Scientist: What surface does this minibinder cover on its target, a NodB homology domain-containing protein from Herpotrichiellaceae?

Colleague: Mostly loops, mixing aromatic, polar and acidic side chains, beside a helical stretch bearing tryptophan and methionine.

Scientist: The target sequence is MSVDPRGEEGQIVYGQPIRNCYVPKTIALTYDDGPSQNTDELLDILDEAGAKATFFITGNSNGKGPIDTTRKWTDVIKRMVQEGHQIASHTWSHDNMDEVGSQARRLDMAQNERALANILGKYPAYMRPPYLQCSNHTGCLSDMRDLGYHVISYAFDSGDWMDPDNFTAMAERVDQALESGDEQGSRMLLIQHDTVRTSAIDLTKYILDVVSQRGWKGSYQVCSARRKDSLTCC

The starting binder is LDVLKEMKEELKKAKTKEEKKKVAKRYLHKLMSLIKENINKDKELNEVYKKQWLEAKEWWEEEFGDEDKEVLEAP

Predicted starting complex, target first:
């Protein structure tokens, strides 16, 4: 009784974390915790390469200021959408969703939802839980289903959060993931963080170059309800 | 602040394997948050929390081996 996150007909199943891309030889570039001071330059890089990514946006974390009342964040989030990127939720506060009660969890998600709606006139259908913590036994997965969110996990961690100045280590991790994931394709759902400059800028450039050299399809977003021939579907 | 010391004190109160995992997960993630907060702000404090996190990680591996390894990755 296993359930593919996309379902038998390519539909994405609520209530189960999505851990991988399912299109062979694709990579999803995803960025948590943004926007940051690095995000405009990151968008320049993606635009130059013709690449699209997914941004898991926090509403107000790490002291950056609320996204819907801080003009520079409002502007860059609008730019993300204008340039064809996928917006997803990373909660308002970046709290561990398994360590708060259901009501607090729902309110946190709603706050980010309202902020994104204030900016864009719409809100996302996808979220990634902080620390990847959103389990069934706490009711978190059930809450996300009720709120209409697909829960996104990852296939590979760039390591940027722990060793933020070490481009070589990050690049080695990407190389290893590309080598070990070729047979499964779906192991390329990568996590990076906007707030880490070496990752957002230098590692992104490296990944785009390596993907091009291998003849892989460009960077992709996590699949929405759209299917087939979509560049945003991994 | 010495987050690892707090973790050790709370672990003394935990009586079951599941209680110990819950305590350790909470402090591992608190350390991850503190590491991330200080990447661009306070390099000395960032290193202090990284050191504590690495020690907590070693403790987890000694206690639980490869169980729930995701806890140690991708904040």
């Amino acid at each position: 009784m296993s359930v593919d996150p996309r379902g038998e007909e390519g539909q994405i199943v609520y209530g189960q974390p999505i851990r991988n891309c399912y299109v062979p030889k694709t990579i999803a570039l995803t960025y948590d915790d943004g926007p940051s001071q690095n995000t405009d330059e990151l968008l320049d890089i993606l635009d130059e390469a013709g690449a699209k990514a997914t941004f898991f946006i926090t509403g107000n974390s790490n002291g950056k200021g609320p996204i819907d009342t801080t003009r520079k964040w409002t502007d860059v989030i609008k730019r993300m959408v204008q340039e064809g990127h996928q917006i997803a939720s990373h909660t308002w506060s970046h709290d561990n969703m398994d360590e708060v009660g259901s009501q607090a969890r729902r309110l946190d998600m709603a706050q980010n939802e309202r902020a994104l709606a204030n900016i864009l006139g719409k809100y996302p259908a996808y979220m990634r839980p902080p620390y990847l913590q959103c389990s069934n036994h706490t009711g978190c997965l059930s809450d996300m289903r009720d709120l209409g969110y697909h829960v996104i996990s990852y296939a590979f961690d760039s390591g940027d959060w722990m060793d933020p100045d070490n481009f070589t280590a990050m690049a080695e991790r990407v190389d290893q993931a590309l080598e070990s994931g070729d047979e499964q394709g779906s192991r390329m759902l990568l996590i990076q963080h906007d707030t880490v400059r070496t990752s957002a800028i230098d590692l992104t450039k490296y990944i785009l170059d390596v993907v091009s050299q291998r003849g892989w399809k460009g960077s992709y977003q996590v699949c929405s309800a759209r299917r087939k021939d979509s560049l945003t579907c991994c | 602040l010495d987050v690892l010391k707090e973790m050790k004190e709370e672990l003394k109160k935990a009586k079951t394997k599941e209680e110990k995992k819950k305590v350790a997960k909470r402090y591992l993630h608190k350390l991850m948050s503190l590491i991330k907060e200080n990447i661009n702000k306070d390099k000395e404090l960032n290193e202090v929390y990284k050191k504590q996190w690495l020690e907590a990680k070693e403790w987890w591996e000694e206690e639980f081996g490869d169980e729930d390894k995701e806890v140690l990755e991708a904040p």

How do they meet?

Colleague: The binder's second and third helices lie against target W161 and M162, while its tail reaches target Y131 and Y154. All structures and outcomes here come from prediction, not from experiment. Each mutant is compared with the reference, the best design so far.

Scientist: What does H29N/L72F do, in helix 2 and the tail?

Colleague: It is strongly disfavored by the calculation. Binder H29 hydrogen-bonds to target N96 and rests against Y131 and Q133, while L72 only grazes target W161. Losing the histidine ring may matter, but the mutant cannot be placed reliably, and neither substitution is isolated.

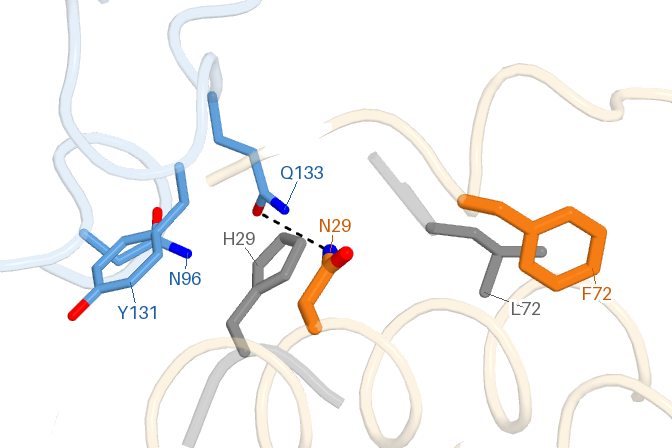
H29N/L72F near target N96, Y131 and Q133, with old side chains gray, new ones orange and target residues blue. Each close-up shows one of several predicted models, with close polar atoms joined by dashes; some don't hold up in repeat predictions, and the text doesn't count them.

Scientist: And E61L, in helix 3?

Colleague: Predicted affinity is essentially unchanged. Neither glutamate nor leucine keeps a contact with the target, which probably explains the tolerance.

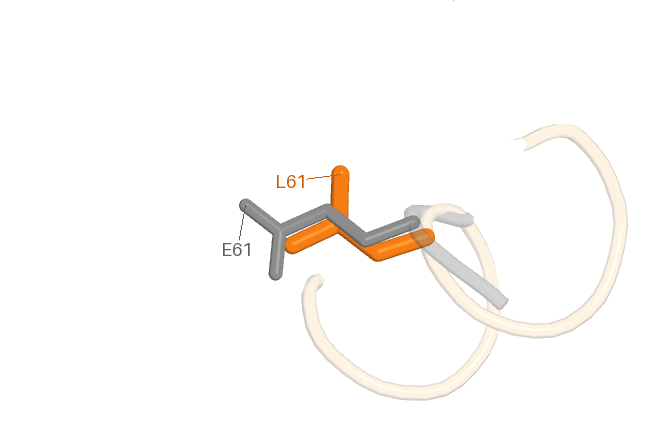
E61L, with no target residue close enough to draw.

Scientist: What about K50I/E73Y?

Colleague: Predicted affinity falls sharply. In the reference, K50 in helix 3 lies against target M162 and hydrogen-bonds to its backbone, and E73 in the tail bonds to target Y154. Isoleucine cannot make that side-chain bond, and tyrosine adds bulk, but without a trustworthy pose either could be responsible.

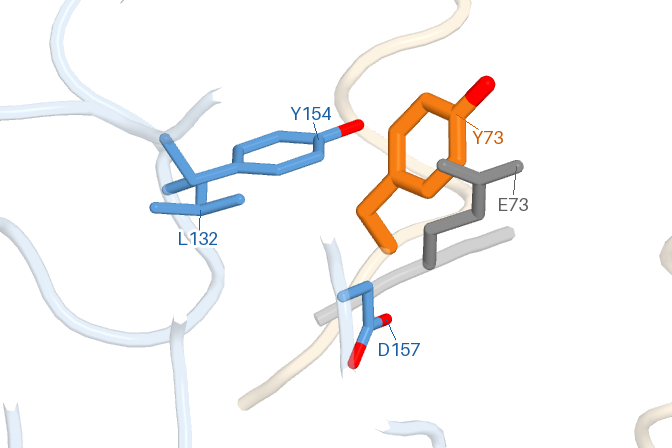
E73Y near target L132, Y154 and D157.

Scientist: How does P75H, at the tail's tip, fare?

Colleague: It is less likely to bind, by the model. Proline nestles against target Y131 and W161, whereas histidine moves to L132, Y154 and I191. Binder A74 gains contact with target W161 but loses its backbone hydrogen bond to D157. Proline's compact, rigid ring may seat the tail better.

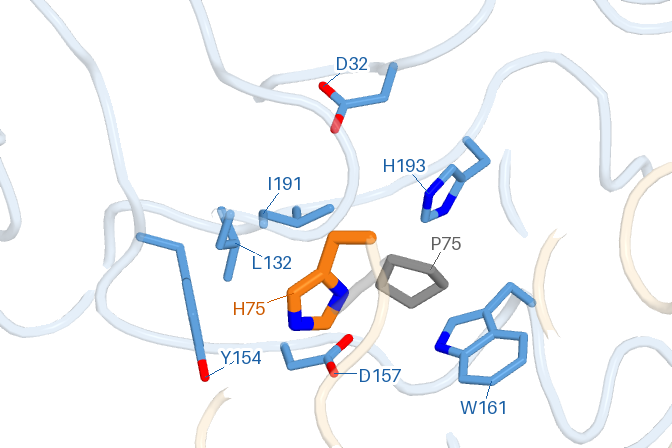
P75H amid target L132, Y154, W161 and I191.

Scientist: And E70N/P75M, both in the tail?

Colleague: Predicted affinity is lower. Methionine touches target Y131 and forms a backbone hydrogen bond with it, but gives up W161. Position 70 merely trades a glancing contact with target R19 for one with Q133. The lost tryptophan contact is a plausible cost.

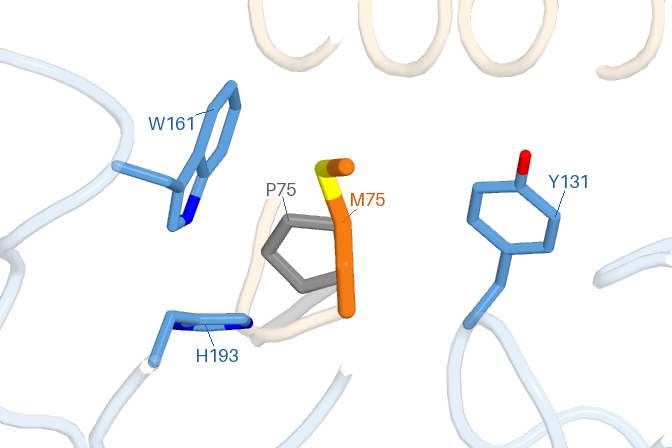
P75M near target Y131, W161 and H193.

Scientist: What happens with E37K/E70Y?

Colleague: Predicted affinity decreases. K37 in helix 2 settles against target N62, which glutamate only brushes, while Y70 skims target Q133 instead of R19. Two negative charges disappear, but the contacts offer no clear explanation.

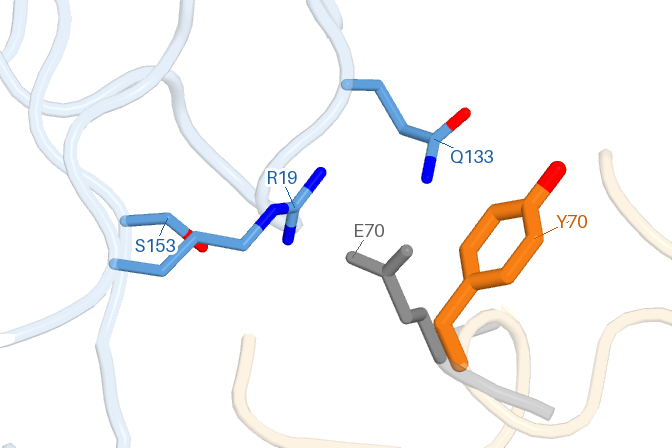
E70Y near target R19, Q133 and S153.

Scientist: How about K36R/P75W?

Colleague: That mutant is much less likely to bind, by the model. Binder K36 in helix 2 forms a salt bridge with target D33 and a hydrogen bond with H94. Arginine keeps the charge, while tryptophan is far bulkier than the proline it replaces. No dependable pose emerges to distinguish their effects.

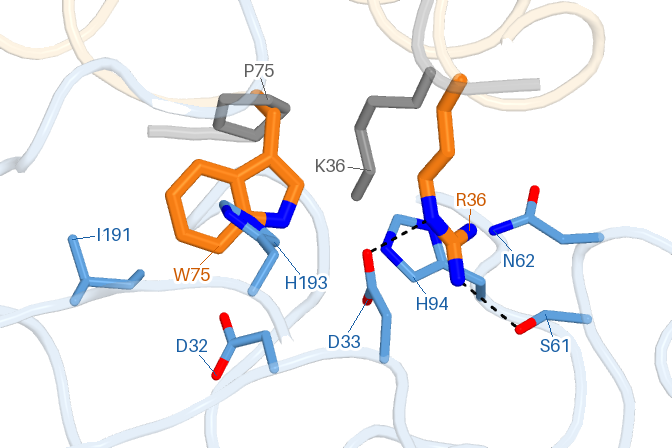
K36R/P75W near target D33, H94, I191 and H193.

Scientist: And K50Q?

Colleague: It is disfavored by the calculation. Glutamine keeps both the packing against target M162 and the bond to its backbone, so those contacts don't explain the result. Lysine's positive charge may help near target D163.

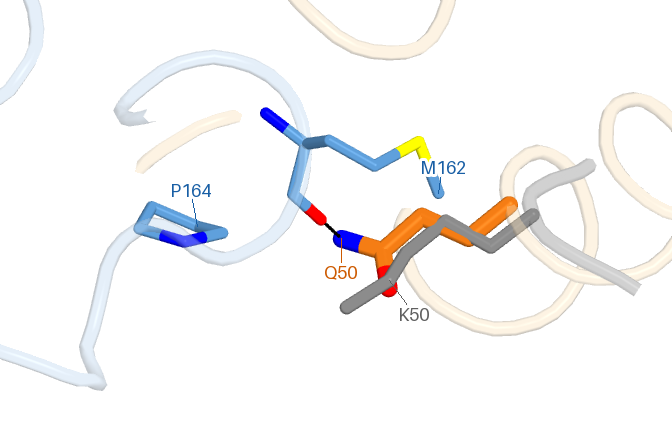
K50Q beside target M162 and P164.

Scientist: What comes of N40Q/L54R?

Colleague: Predicted affinity falls. Binder N40, in the loop after helix 2, hydrogen-bonds to the backbone of target T195, and the longer glutamine loses that bond. R54 in helix 3 still touches target M162, as leucine does, but brings charge to a nonpolar contact. Either could hurt.

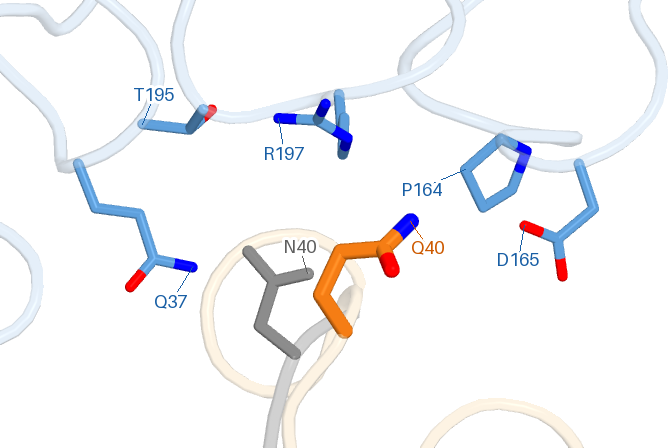
N40Q near target Q37, T195 and R197.

Scientist: What does K36R do alone?

Colleague: Predicted affinity rises, and this becomes the reference. Arginine keeps the links to target D33 and H94, packs against both and adds a hydrogen bond to S61. Its broad guanidinium group can serve several polar partners at once. Binder K43 also gains a salt bridge to target D165, though A74 packs less against D157. This points to P75W as the likely problem in the earlier pair.

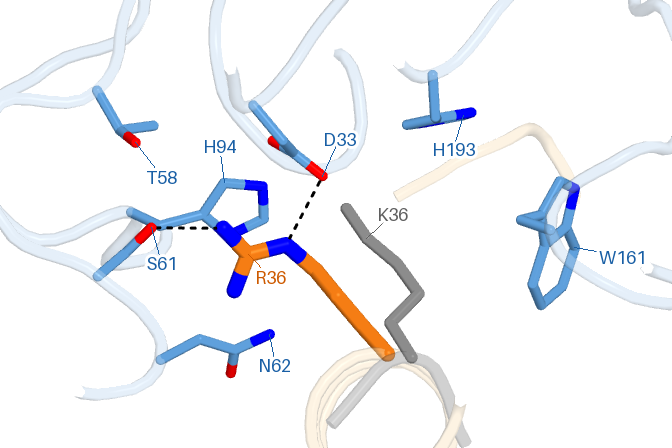
K36R among target D33, S61, N62 and H94.

Scientist: And N46M/W53F, both in helix 3?

Colleague: The calculation favors it, so both substitutions join the reference. Asparagine has no lasting contact, whereas methionine lies against target P164, a suitably nonpolar partner. The smaller phenylalanine preserves tryptophan's contacts with target W161 and M162. Binder K50 gains a salt bridge to target D163, although E73 now sits near the like-charged target D157. The credit belongs to the pair.

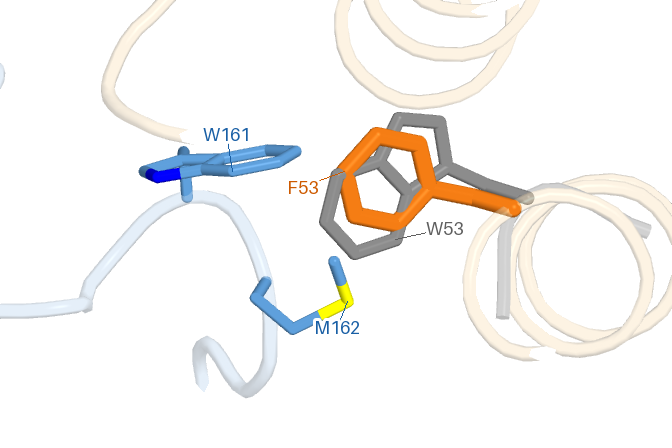
W53F beside target W161 and M162.

Scientist: How does R26H/K50F compare?

Colleague: Predicted affinity is far lower. H26 in helix 2 gains a hydrogen bond to target E99, but F50, while touching target M162 and D163, loses lysine's hydrogen bond and salt bridge. Binder I35 and I39 also leave target W161. Together with K50Q, this suggests that position 50 needs charge as well as packing.

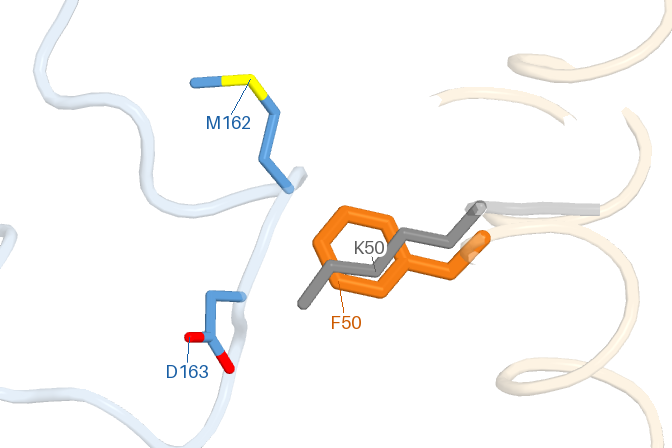
K50F beside target M162 and D163.

Scientist: What about R26E/P75A?

Colleague: The calculation heavily disfavors it. Alanine still touches target Y131 and W161 and adds a backbone bond to H94, while binder R36 loses a hydrogen bond to target N62. E26, like arginine, only grazes target E99, but now matches its charge. Repulsion or a looser tail could contribute, though the contacts hardly explain so large a drop.

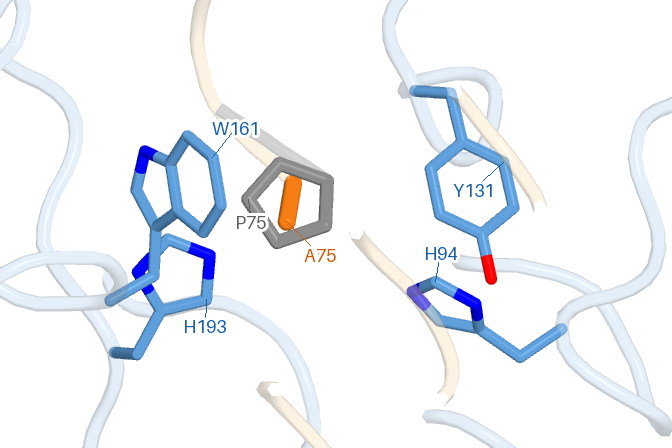
P75A near target H94, Y131, W161 and H193.

Scientist: And F53W/P75H?

Colleague: Predicted affinity decreases steeply. The restored tryptophan touches target M162 but not W161. Histidine makes a backbone bond to target H193 and loses proline's packing on Y131 and W161. Both positions thus let go of W161, and P75H is already disfavored alone.

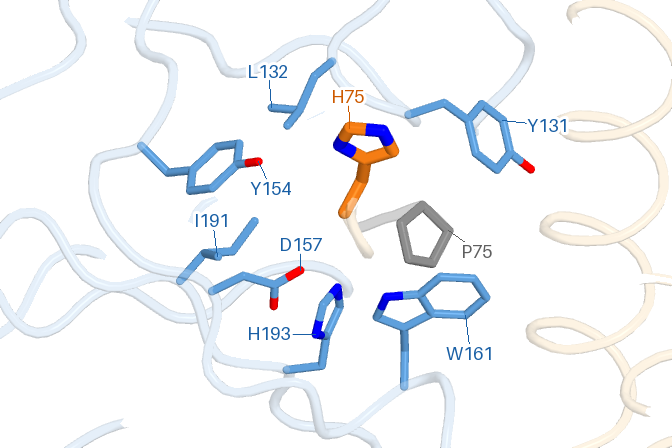
P75H near target Y131, W161 and H193.

Scientist: What does K25E/P75A give?

Colleague: A design far less likely to bind, by the model. Position 25 in helix 2 just brushes target Q133 either way, and alanine now makes only faint contacts. Binder R36 and K50 lose their hydrogen bonds to target N62 and M162, respectively. The interface seems to loosen, though neither substitution can be singled out.

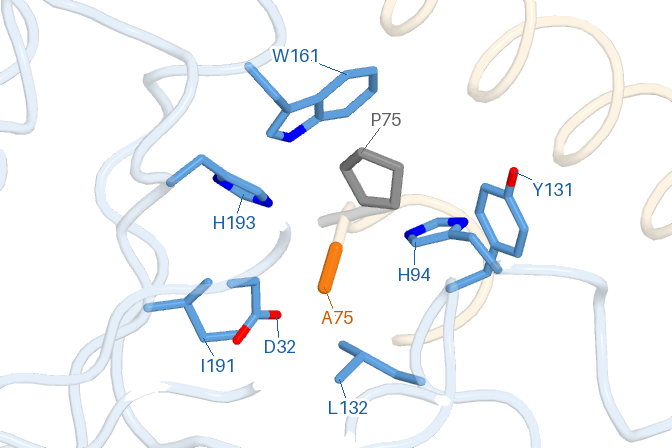
P75A near target H94, Y131, L132 and W161.

Scientist: And L72V/E73T, in the tail?

Colleague: Predicted affinity increases, and both are kept. Valine makes no steady contact. Threonine retains the hydrogen bond to target Y154, adds packing on L132 and bonds through its backbone to W161. Being neutral, it also removes the like-charge pairing with target D157. Binder E70 gains contacts with target L132 and S153, while A74 loses its hold on D157 and I191. Relieved repulsion is plausible, but E73T is never tested alone.

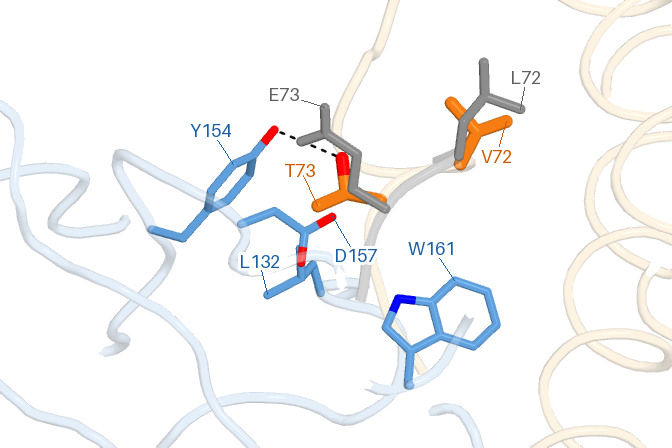
L72V/E73T near target L132, Y154, D157 and W161.

Scientist: Which design is best overall?

Colleague: That one, carrying K36R/N46M/W53F/L72V/E73T. Its predicted affinity is far higher than the starting binder's, and its interface is modelled with confidence.

Its sequence is LDVLKEMKEELKKAKTKEEKKKVAKRYLHKLMSLIRENINKDKELMEVYKKQFLEAKEWWEEEFGDEDKEVVTAP

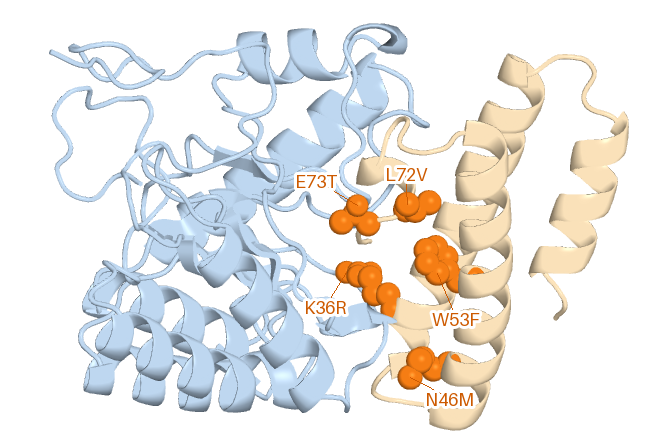
The final complex, with the target pale blue, the binder pale orange and side chains that differ from the start as orange spheres.

Scientist: So what does this target want from a binder?

Colleague: The predictions favor nonpolar cover over target Y131, W161, M162 and P164, supplied by binder M32, I35, I39, M46, F53, L54 and P75. Around it, they favor positive side chains facing acids: binder R36 with target D33, K43 with D165, and K50 with D163. Binder H29 and N40 supply hydrogen bonds to target N96 and T195, though neither is varied alone. In the tail, the favored design has small, neutral, polar T73 beside target Y154 and D157, with E70 pairing with target R19.

The predictions argue against replacing the terminal proline or removing the charge at 50. More tentatively, they discourage placing binder acids beside target D157 or E99. An added hydrogen bond is no guarantee of higher predicted affinity, especially when packing on target W161 is lost.